# Mutating a nanobody against 2-C-methyl-D-erythritol 2,4-cyclodiphosphate synthase

The target is 2-C-methyl-D-erythritol 2,4-cyclodiphosphate synthase, an enzyme of isoprenoid precursor synthesis, here from the Terrabacteria group. The site spans a helical surface and the loops and strand beside it, and the binder is a 124-residue nanobody.

Target sequence: MLRVGSGLDVHAFALDVPLWLGGILIPHSHGLAGHSDGDVAVHALIDALLGAAGRGDIGEWFPSTDERWRRTRSTEMLRHVWSALKDDDWRLENVDLTIVAAEPRLAGYRQPMRLAIADALTCEIGQVSLKATTTDGMGAIGRAEGILAMATALLWRDDDQ

Starting nanobody: QVQLVESGGSLVQPGGSLRLSCAASGRNVNDLVIGWFRQAPGKEREFVAAIIWSSGKTNYADSAKGRFTLSRDNTKNTVYLQMNSLKPDDTAVYYCAAYDTGGYDEDAYGEPYWGQGTQVTVSS

A model of the two together, with the target as the first chain:
């Protein structure tokens, strides 16, 4: 059977914090606020996978009160979730990510991001699509107050009898 | 900080081959993605190929697929781009870049990790 899930996450910029996005450190004057590394793209992807499998959301799996995950890279959280879903016989068909940001420019990071995500999912690069866009200067994202990411995941599993 | 040194660019005839090298130093390469980009005069810098060091997984642009091959030498901390069947459209300055995938307590505010570039010219 096929199951689709989606995720959406938004994080505000913070000074003196590294910018982790799509599993890649991006040199920039500020990063994204959060209890983990603030990687909004990976967070959206985790939610998409969990949604497709009907296994809750990132907050249930990684509560902000749990110190084990406070300094964890979001790609390690992704590996943890995906390992559990594979153990429940879920298989990945594809994922599609969109990052919405006014800054920094992301064109040079898209392919490294795809590679980092495919590595974490132990999947083929062709199963990972990643796009970057703007809001044409409109709204909070257009004012560079933060970054928004969306993800869609398509999973499949053999039907139980 | 990581430092990157490209080498191997030269003038070749169409159909020829070159091997570019990108030597990394200054930190543990296992926390890096190493990518190759190119820029022709008057054009934007474009992606060519990348490798994530820890697993060796690679990604190629459509223009490179089937003609270019990435490899790595863990003892020399060097990535090689083997370029075959070169065309005049491959003429560009080739840059390597390092992308950090490492732990949270790495130096997050460092300069972008680009090499200085190596010129490849394909012309008869």
């Amino acid at each position: 059977m096929l199951r689709v899930g989606s995720g959406l996450d938004v994080h505000a910029f913070a000074l003196d914090v590294p910018l982790w996005l799509g599993g890649i450190l991006i040199p920039h004057s500020h990063g994204l606020a959060g209890h983990s590394d603030g990687d909004v793209a990976v967070h959206a992807l985790i939610d998409a996978l969990l949604g497709a499998a009907g296994r809750g959301d990132i907050g249930e799996w990684f509560p902000s009160t749990d110190e084990r995950w406070r300094r964890t890279r979001s790609t390690e959280m992704l590996r943890h979730v995906w390992s559990a879903l594979k153990d429940d016989d879920w298989r990945l068909e594809n994922v599609d990510l969109t990052i919405v940001a006014a800054e920094p420019r992301l064109a040079g990071y898209r392919q490294p991001m795809r590679l980092a995500i495919a590595d974490a999912l132990t999947c083929e690069i062709g199963q990972v699509s990643l796009k970057a866009t703007t809001t044409d200067g409109m709204g909070a994202i257009g004012r560079a107050e933060g970054i928004l990411a969306m993800a869609t995941a398509l999973l499949w599993r053999d039907d139980d009898q | 900080q990581v430092q990157l040194v490209e080498s191997g660019g030269s003038l070749v005839q169409p159909g020829g081959s070159l091997r570019l090298s990108c030597a990394a130093s200054g930190r543990n390469v296992n926390d890096l993605v190493i990518g190759w980009f190119r820029q022709a005069p008057g054009k934007e810098r474009e992606f060519v190929a990348a490798i994530i060091w820890s697993s060796g997984k690679t990604n190629y642009a459509d223009s490179a697929k089937g003609r270019f091959t990435l490899s790595r030498d863990n003892t020399k901390n060097t990535v090689y781009l083997q370029m075959n069947s070169l065309k005049p459209d491959d003429t560009a300055v080739y840059y390597c870049a390092a992308y950090d995938t490492g732990g949270y307590d790495e130096d997050a505010y460092g300069e972008p990790y680009w090499g200085q570039g190596t010129q490849v010219t394909v012309s008869s």

Every structure and every reported effect on binding comes from computation, not from experiment. Residues are numbered sequentially along each chain, without an antibody numbering scheme.

At the start, the binder's CDR2 lies against target Gln111, Leu115, Ala118 and Asp119. Its CDR3 reaches from target Gly108, Tyr109 and Pro112 across to the stretch between Asp16 and Pro27. Each round mutates the incumbent, the best design so far, and is compared with it.

## Round 1: Y99S

Binder Tyr99, in CDR3, rests against target Ile24, Tyr109 and Pro112 and hydrogen-bonds to the backbone of Gly108. Set against the incumbent, the Y99S variant is judged far worse in predicted binding.

No reliable pose emerges, so the serine's contacts are unknown. A small polar side chain probably cannot replace the ring among these largely hydrophobic neighbors. The starting design remains the incumbent.

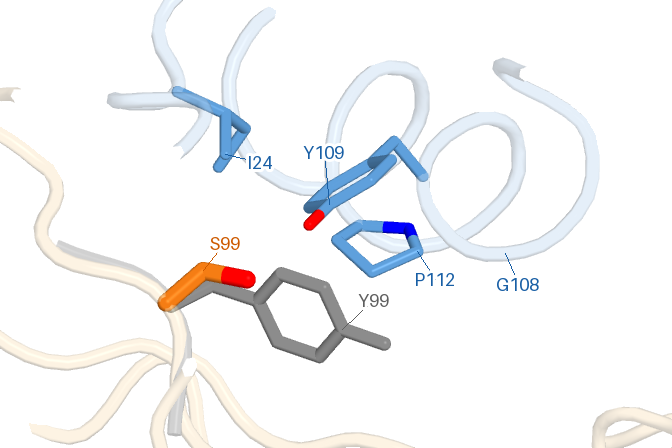
Y99S is laid onto the earlier pose, with the old side chain in gray, the new one in orange, and target Ile24, Gly108, Tyr109 and Pro112 in blue. In every panel, a dashed line is a polar contact in that particular model; the text follows the consensus of the predictions, so the two can differ.

## Round 2: D100V

Binder Asp100, in CDR3, lies against target Leu25, and their backbones share a hydrogen bond. When it comes to D100V, modelled binding gets better.

Valine keeps both interactions, so the contacts alone do not explain the gain. A nonpolar side chain is plausibly a better neighbor for leucine than a carboxylate, which is costly to shield from water. D100V is carried forward.

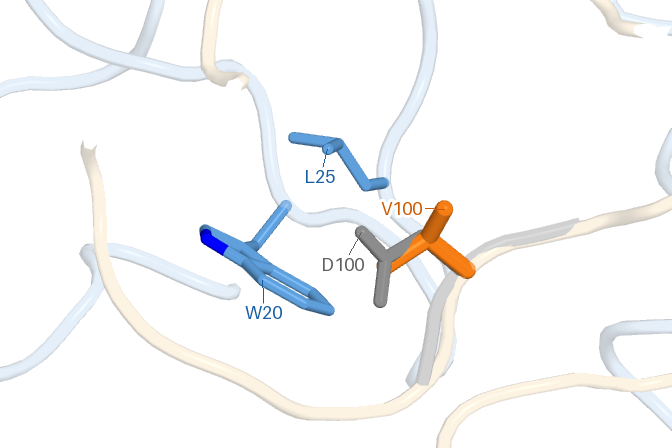
D100V is shown with target Trp20 and Leu25.

## Round 3: N59R and Y104I

Binder Asn59, in CDR2, hydrogen-bonds to target Gln111 and touches Ile125. Binder Tyr104, in CDR3, leans on target Arg71 and hydrogen-bonds to it. The binder bearing N59R and Y104I is predicted to hold the target less well than the incumbent.

Arg59 keeps the old contacts and adds target Leu115, but it brings a positive charge close to target Arg114. Ile104 finds no lasting partner. Charge repulsion, the lost tyrosine interactions or both could be responsible, and neither mutation is kept.

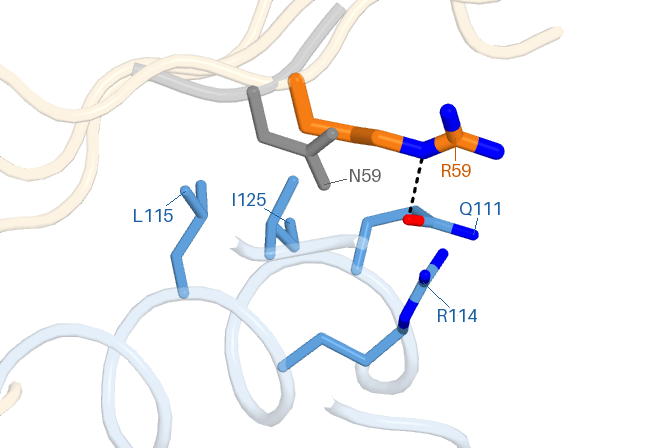
N59R is shown among target Gln111, Arg114, Leu115 and Ile125.

## Round 4: S55V

Binder Ser55, in CDR2, hydrogen-bonds to target Asp119. For S55V, the model reports severely impaired binding.

The variant cannot be placed on the target with confidence. Valine has no hydroxyl to offer the carboxylate, and its branched side chain may crowd the loop. Serine stays.

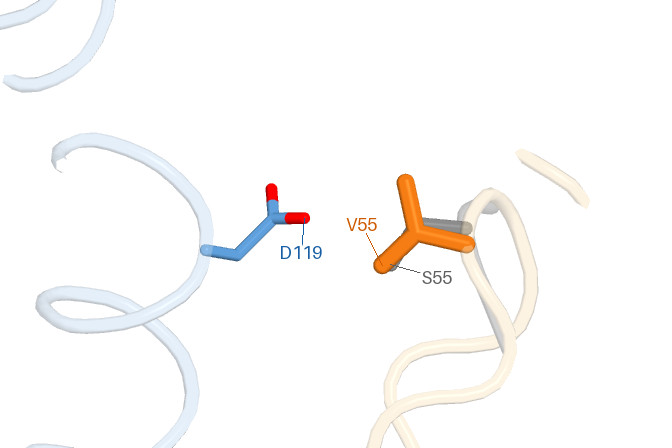
S55V is shown beside target Asp119.

## Round 5: S55N

The same serine, the partner of target Asp119, now becomes asparagine. With S55N made, the binder is expected to bind far worse.

Asn55 still hydrogen-bonds to Asp119. Elsewhere, binder Lys57 loses touch with target Ala118, while binder framework residue Phe37 meets target Gly108, which suggests a shifted pose. A hydrogen bond is apparently not enough here, and the problem shared with valine may be size. The mutation is dropped.

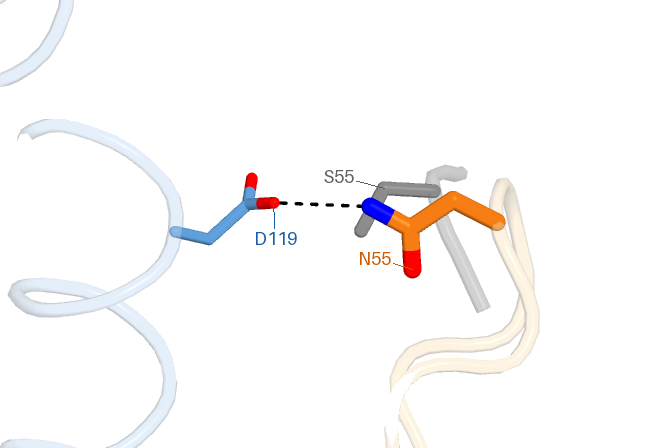
S55N is shown beside target Asp119.

## Round 6: D105Q

Binder Asp105, in CDR3, only grazes target Pro18 and Arg73. The computed affinity of variant D105Q is similar to the incumbent's.

Gln105 reaches target Leu25, but this contact and the removal of a charge bring no net benefit, as might be expected at the edge of an interface. Asp105 is retained.

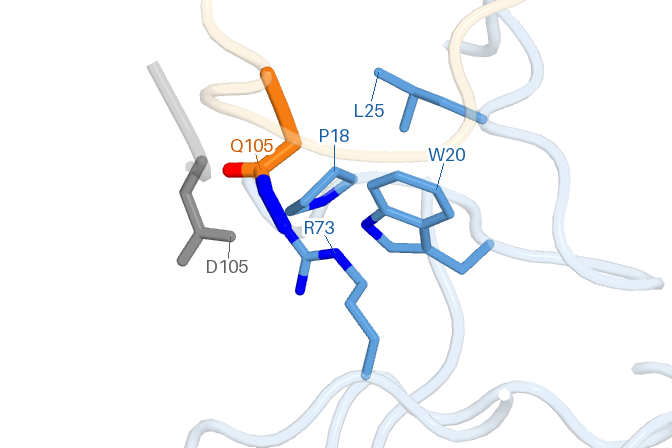
D105Q is shown with target Pro18, Trp20, Leu25 and Arg73.

## Round 7: Y99L

Leucine replaces binder Tyr99, which contacts target Ile24, Tyr109, Pro112 and the Gly108 backbone. Compared with the incumbent, the Y99L variant is judged far worse in modelled binding.

There is no trustworthy pose to inspect. Since leucine is nonpolar, hydrophobicity alone seems insufficient, and the reach or flat shape of the ring probably matters. The incumbent is unchanged.

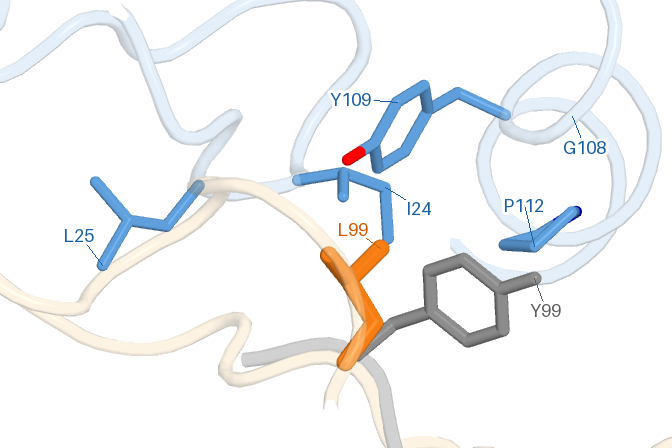
Y99L is laid onto the earlier pose, with target Ile24, Leu25, Gly108, Tyr109 and Pro112.

## Round 8: S55G and V100T

Binder Ser55 hydrogen-bonds to target Asp119, and binder Val100 holds target Leu25 through packing and a backbone hydrogen bond. With S55G and V100T together, predicted binding stays about where it was.

Gly55 bonds to Asp119 through its backbone, Thr100 preserves both Leu25 interactions, and binder Glu111 picks up target Pro27. Glycine adds no bulk and threonine resembles valine in shape, so both may be tolerated, although opposing effects could also cancel. The pair is not adopted.

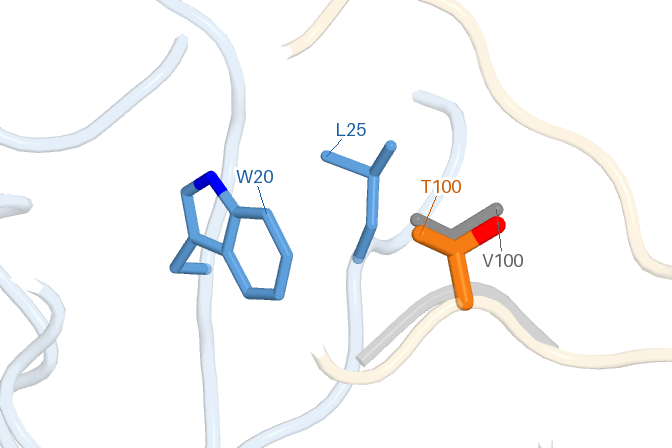
V100T is shown with target Trp20 and Leu25.

## Round 9: Y99F

Binder Tyr99 sets its ring against target Ile24, Tyr109 and Pro112 and hydrogen-bonds to the Gly108 backbone. The binder bearing Y99F is predicted to stick to the target better than the incumbent.

Phe99 keeps the packing and gives up the hydrogen bond, while binder Ala108 gains contact with target Leu25. Taken with the serine and leucine results, this points to the aromatic ring as the important feature. The hydroxyl may cost more to bury than its bond returns. Y99F joins D100V in the incumbent.

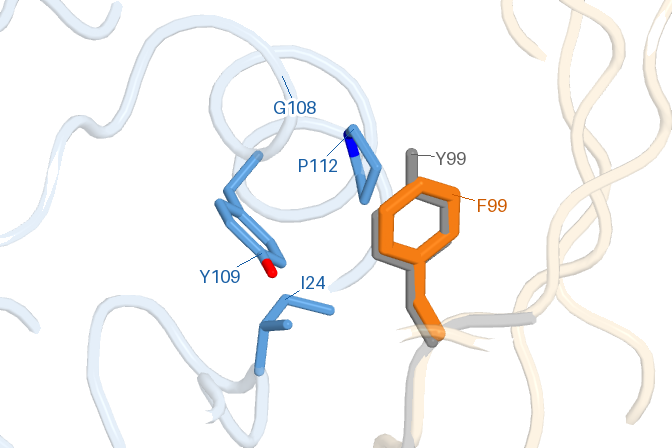
Y99F is shown among target Ile24, Gly108, Tyr109 and Pro112.

## Round 10: F99K

Binder Phe99, seated against target Ile24, Tyr109 and Pro112, becomes lysine. The model's output for F99K is greatly impaired binding.

The complex has no dependable pose. Lysine is long but lacks a flat face, and it would bring a charge into mostly nonpolar surroundings, which fits the inferred preference for a ring. Phe99 stays.

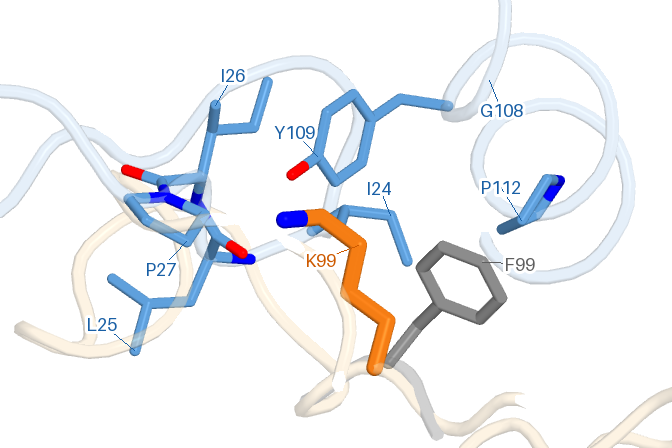
F99K is laid onto the earlier pose, with target Ile24 through Pro27, Gly108, Tyr109 and Pro112.

## Round 11: Y109R

The binder's own Tyr109, in CDR3, lies along target Asp16 and Val17 and hydrogen-bonds to the Asp16 backbone. If Y109R is made, the binder is expected to bind about equally well.

Arg109 trades those contacts for a salt bridge with Asp16, and binder Ala108 slips off target Leu25. The charge pairing may roughly repay what is lost. The mutation is not carried forward.

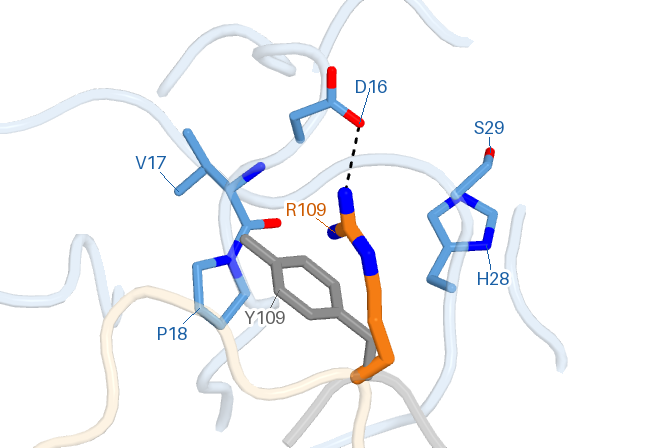
Y109R is shown with target Asp16, Val17, Pro18, His28 and Ser29.

## Round 12: V33S and Y109A

In the incumbent, Val33 of CDR1 touches target Leu115, and binder Tyr109 engages target Asp16 and Val17. When V33S and Y109A are combined, computed binding gets worse.

Ser33 only brushes Leu115, and Ala109 makes no consistent contact. Binder Phe99 also loses target Ile24 and binder Ala108 loses target Leu25, though binder Glu111 gains target Pro27. Reduced packing is the likely cause, but the loss cannot be assigned to either mutation alone. Both are discarded.

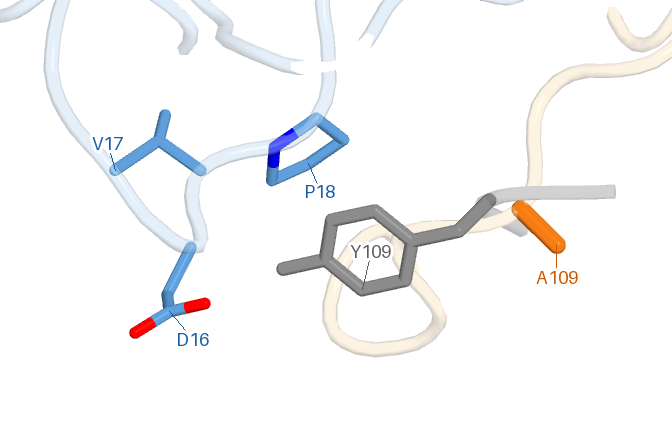
Y109A is shown with target Asp16, Val17 and Pro18.

## Round 13: E106I

Binder Glu106, in CDR3, has no stable contact with the target in the incumbent. The binder bearing E106I is predicted to hold on about as well as before.

Ile106 meets target Pro18, and binder Thr101 gains a hydrogen bond to the backbone of target Gly23. In exchange, binder Tyr104 and Ala108 lose their packing against target Arg71 and Leu25, respectively. Gains and losses seem to balance, and Glu106 stays.

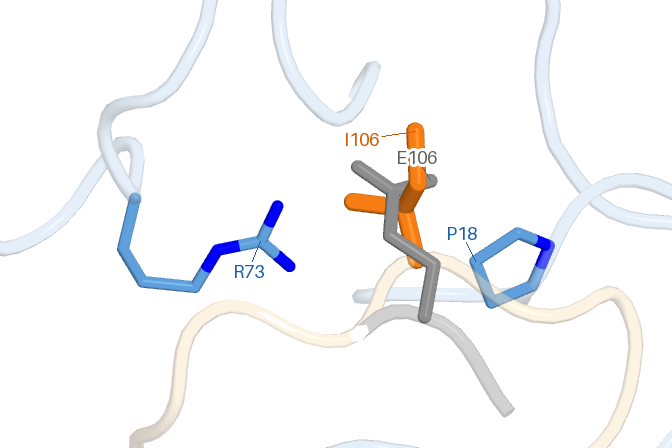
E106I is shown with target Pro18 and Arg73.

## Round 14: G103V and E106D

Neither Gly103 nor Glu106 of the binder's CDR3 touches the target consistently. For G103V with E106D, the model reports essentially unaltered binding.

The new residues also lack steady partners, but their neighbors rearrange. Binder Thr101 and Gly102 gain hydrogen bonds to target Gly23 and Arg73, respectively. Binder Tyr104 moves its packing from target Arg71 to Pro18, and binder Ala108 leaves target Leu25. This part of the loop may have several comparable arrangements. The incumbent stands.

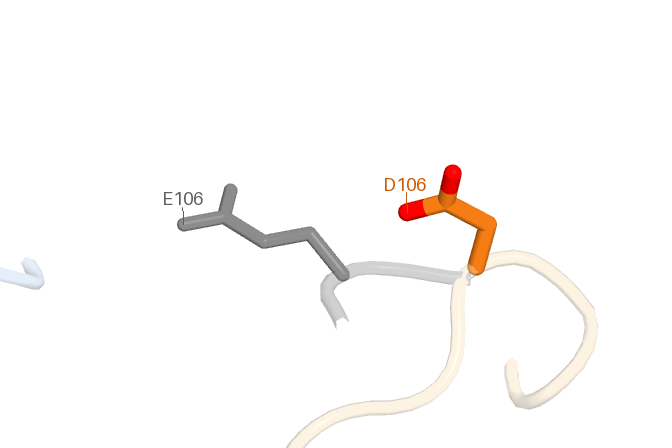
E106D is shown with the old binder laid onto the new pose and no target residue near enough to draw.

## Round 15: A108D and Y109K

In CDR3, binder Ala108 touches target Leu25, while binder Tyr109 lies against target Asp16 and Val17 and bonds to the Asp16 backbone. The variant with A108D and Y109K has higher predicted affinity than the incumbent.

Asp108 only skims target Pro18 and Leu25. Lys109 loses the hydrogen bond but stretches along target Asp16, Val17 and Pro18. Binder Thr101 gains a bond to the backbone of target Gly23, and binder Tyr104 settles against target Trp20 and Asp37.

Lysine's charge may suit the nearby Asp16, although no salt bridge appears, or the benefit may come from a better seated loop. Neither mutation is tested alone, so the credit belongs to the pair. Both are kept.

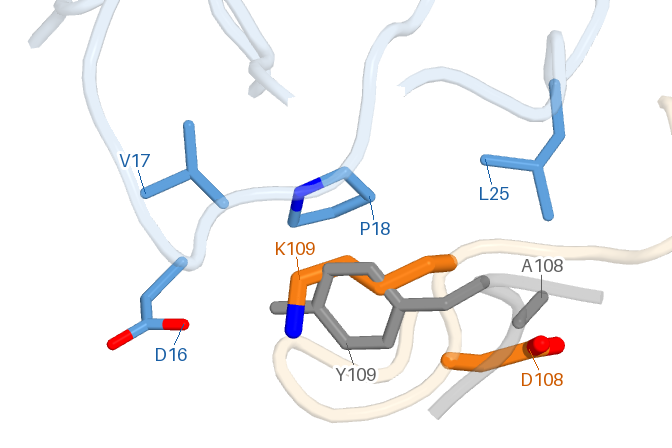
Y109K and A108D are shown with target Asp16, Val17, Pro18 and Leu25.

## The design with Y99F, D100V, A108D and Y109K

The best design overall carries these four CDR3 mutations. It is predicted to bind far better than the starting nanobody, and its interface is modelled with confidence.

Final sequence: QVQLVESGGSLVQPGGSLRLSCAASGRNVNDLVIGWFRQAPGKEREFVAAIIWSSGKTNYADSAKGRFTLSRDNTKNTVYLQMNSLKPDDTAVYYCAAFVTGGYDEDDKGEPYWGQGTQVTVSS

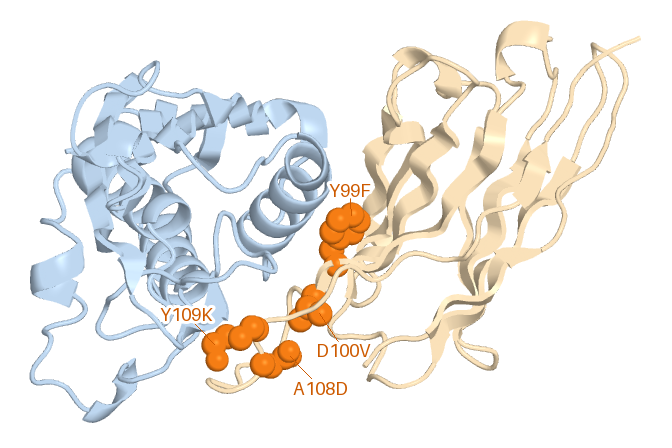
The whole final complex shows the target in pale blue and the binder in pale orange, with the side chains changed by Y99F, D100V, A108D and Y109K as orange spheres.

## What this target wants from a binder

The predictions favor an aromatic ring at binder position 99, against target Ile24, Tyr109 and Pro112, with phenylalanine ahead of tyrosine. At binder position 100 they favor valine over aspartate beside target Leu25, with the backbone hydrogen bond intact. Threonine may also serve, though it is seen only in a pair.

In CDR2, they favor a small residue at position 55 that can hydrogen-bond to target Asp119, meaning serine or possibly glycine. Binder Phe47, Ile52, Lys57 and Asn59 complete the contact with the helical surface, although none is mutated on its own.

Near target Asp16 and Val17, the predictions accept tyrosine or arginine at binder position 109 and prefer lysine together with Asp108. Binder Thr101 and Tyr104 extend the interface over the target's loops. Binder positions 103, 105 and 106 tolerate the changes tried, but Glu106 forms a salt bridge with target Arg71 in the final design and may be less free there.

The clearest things to avoid are a nonaromatic residue at binder position 99 and a side chain larger than serine at 55. On the weaker evidence of paired mutations, the predictions also disfavor shrinking binder positions 33 and 109 together, and placing an arginine near target Arg114 while removing the binder's Tyr104.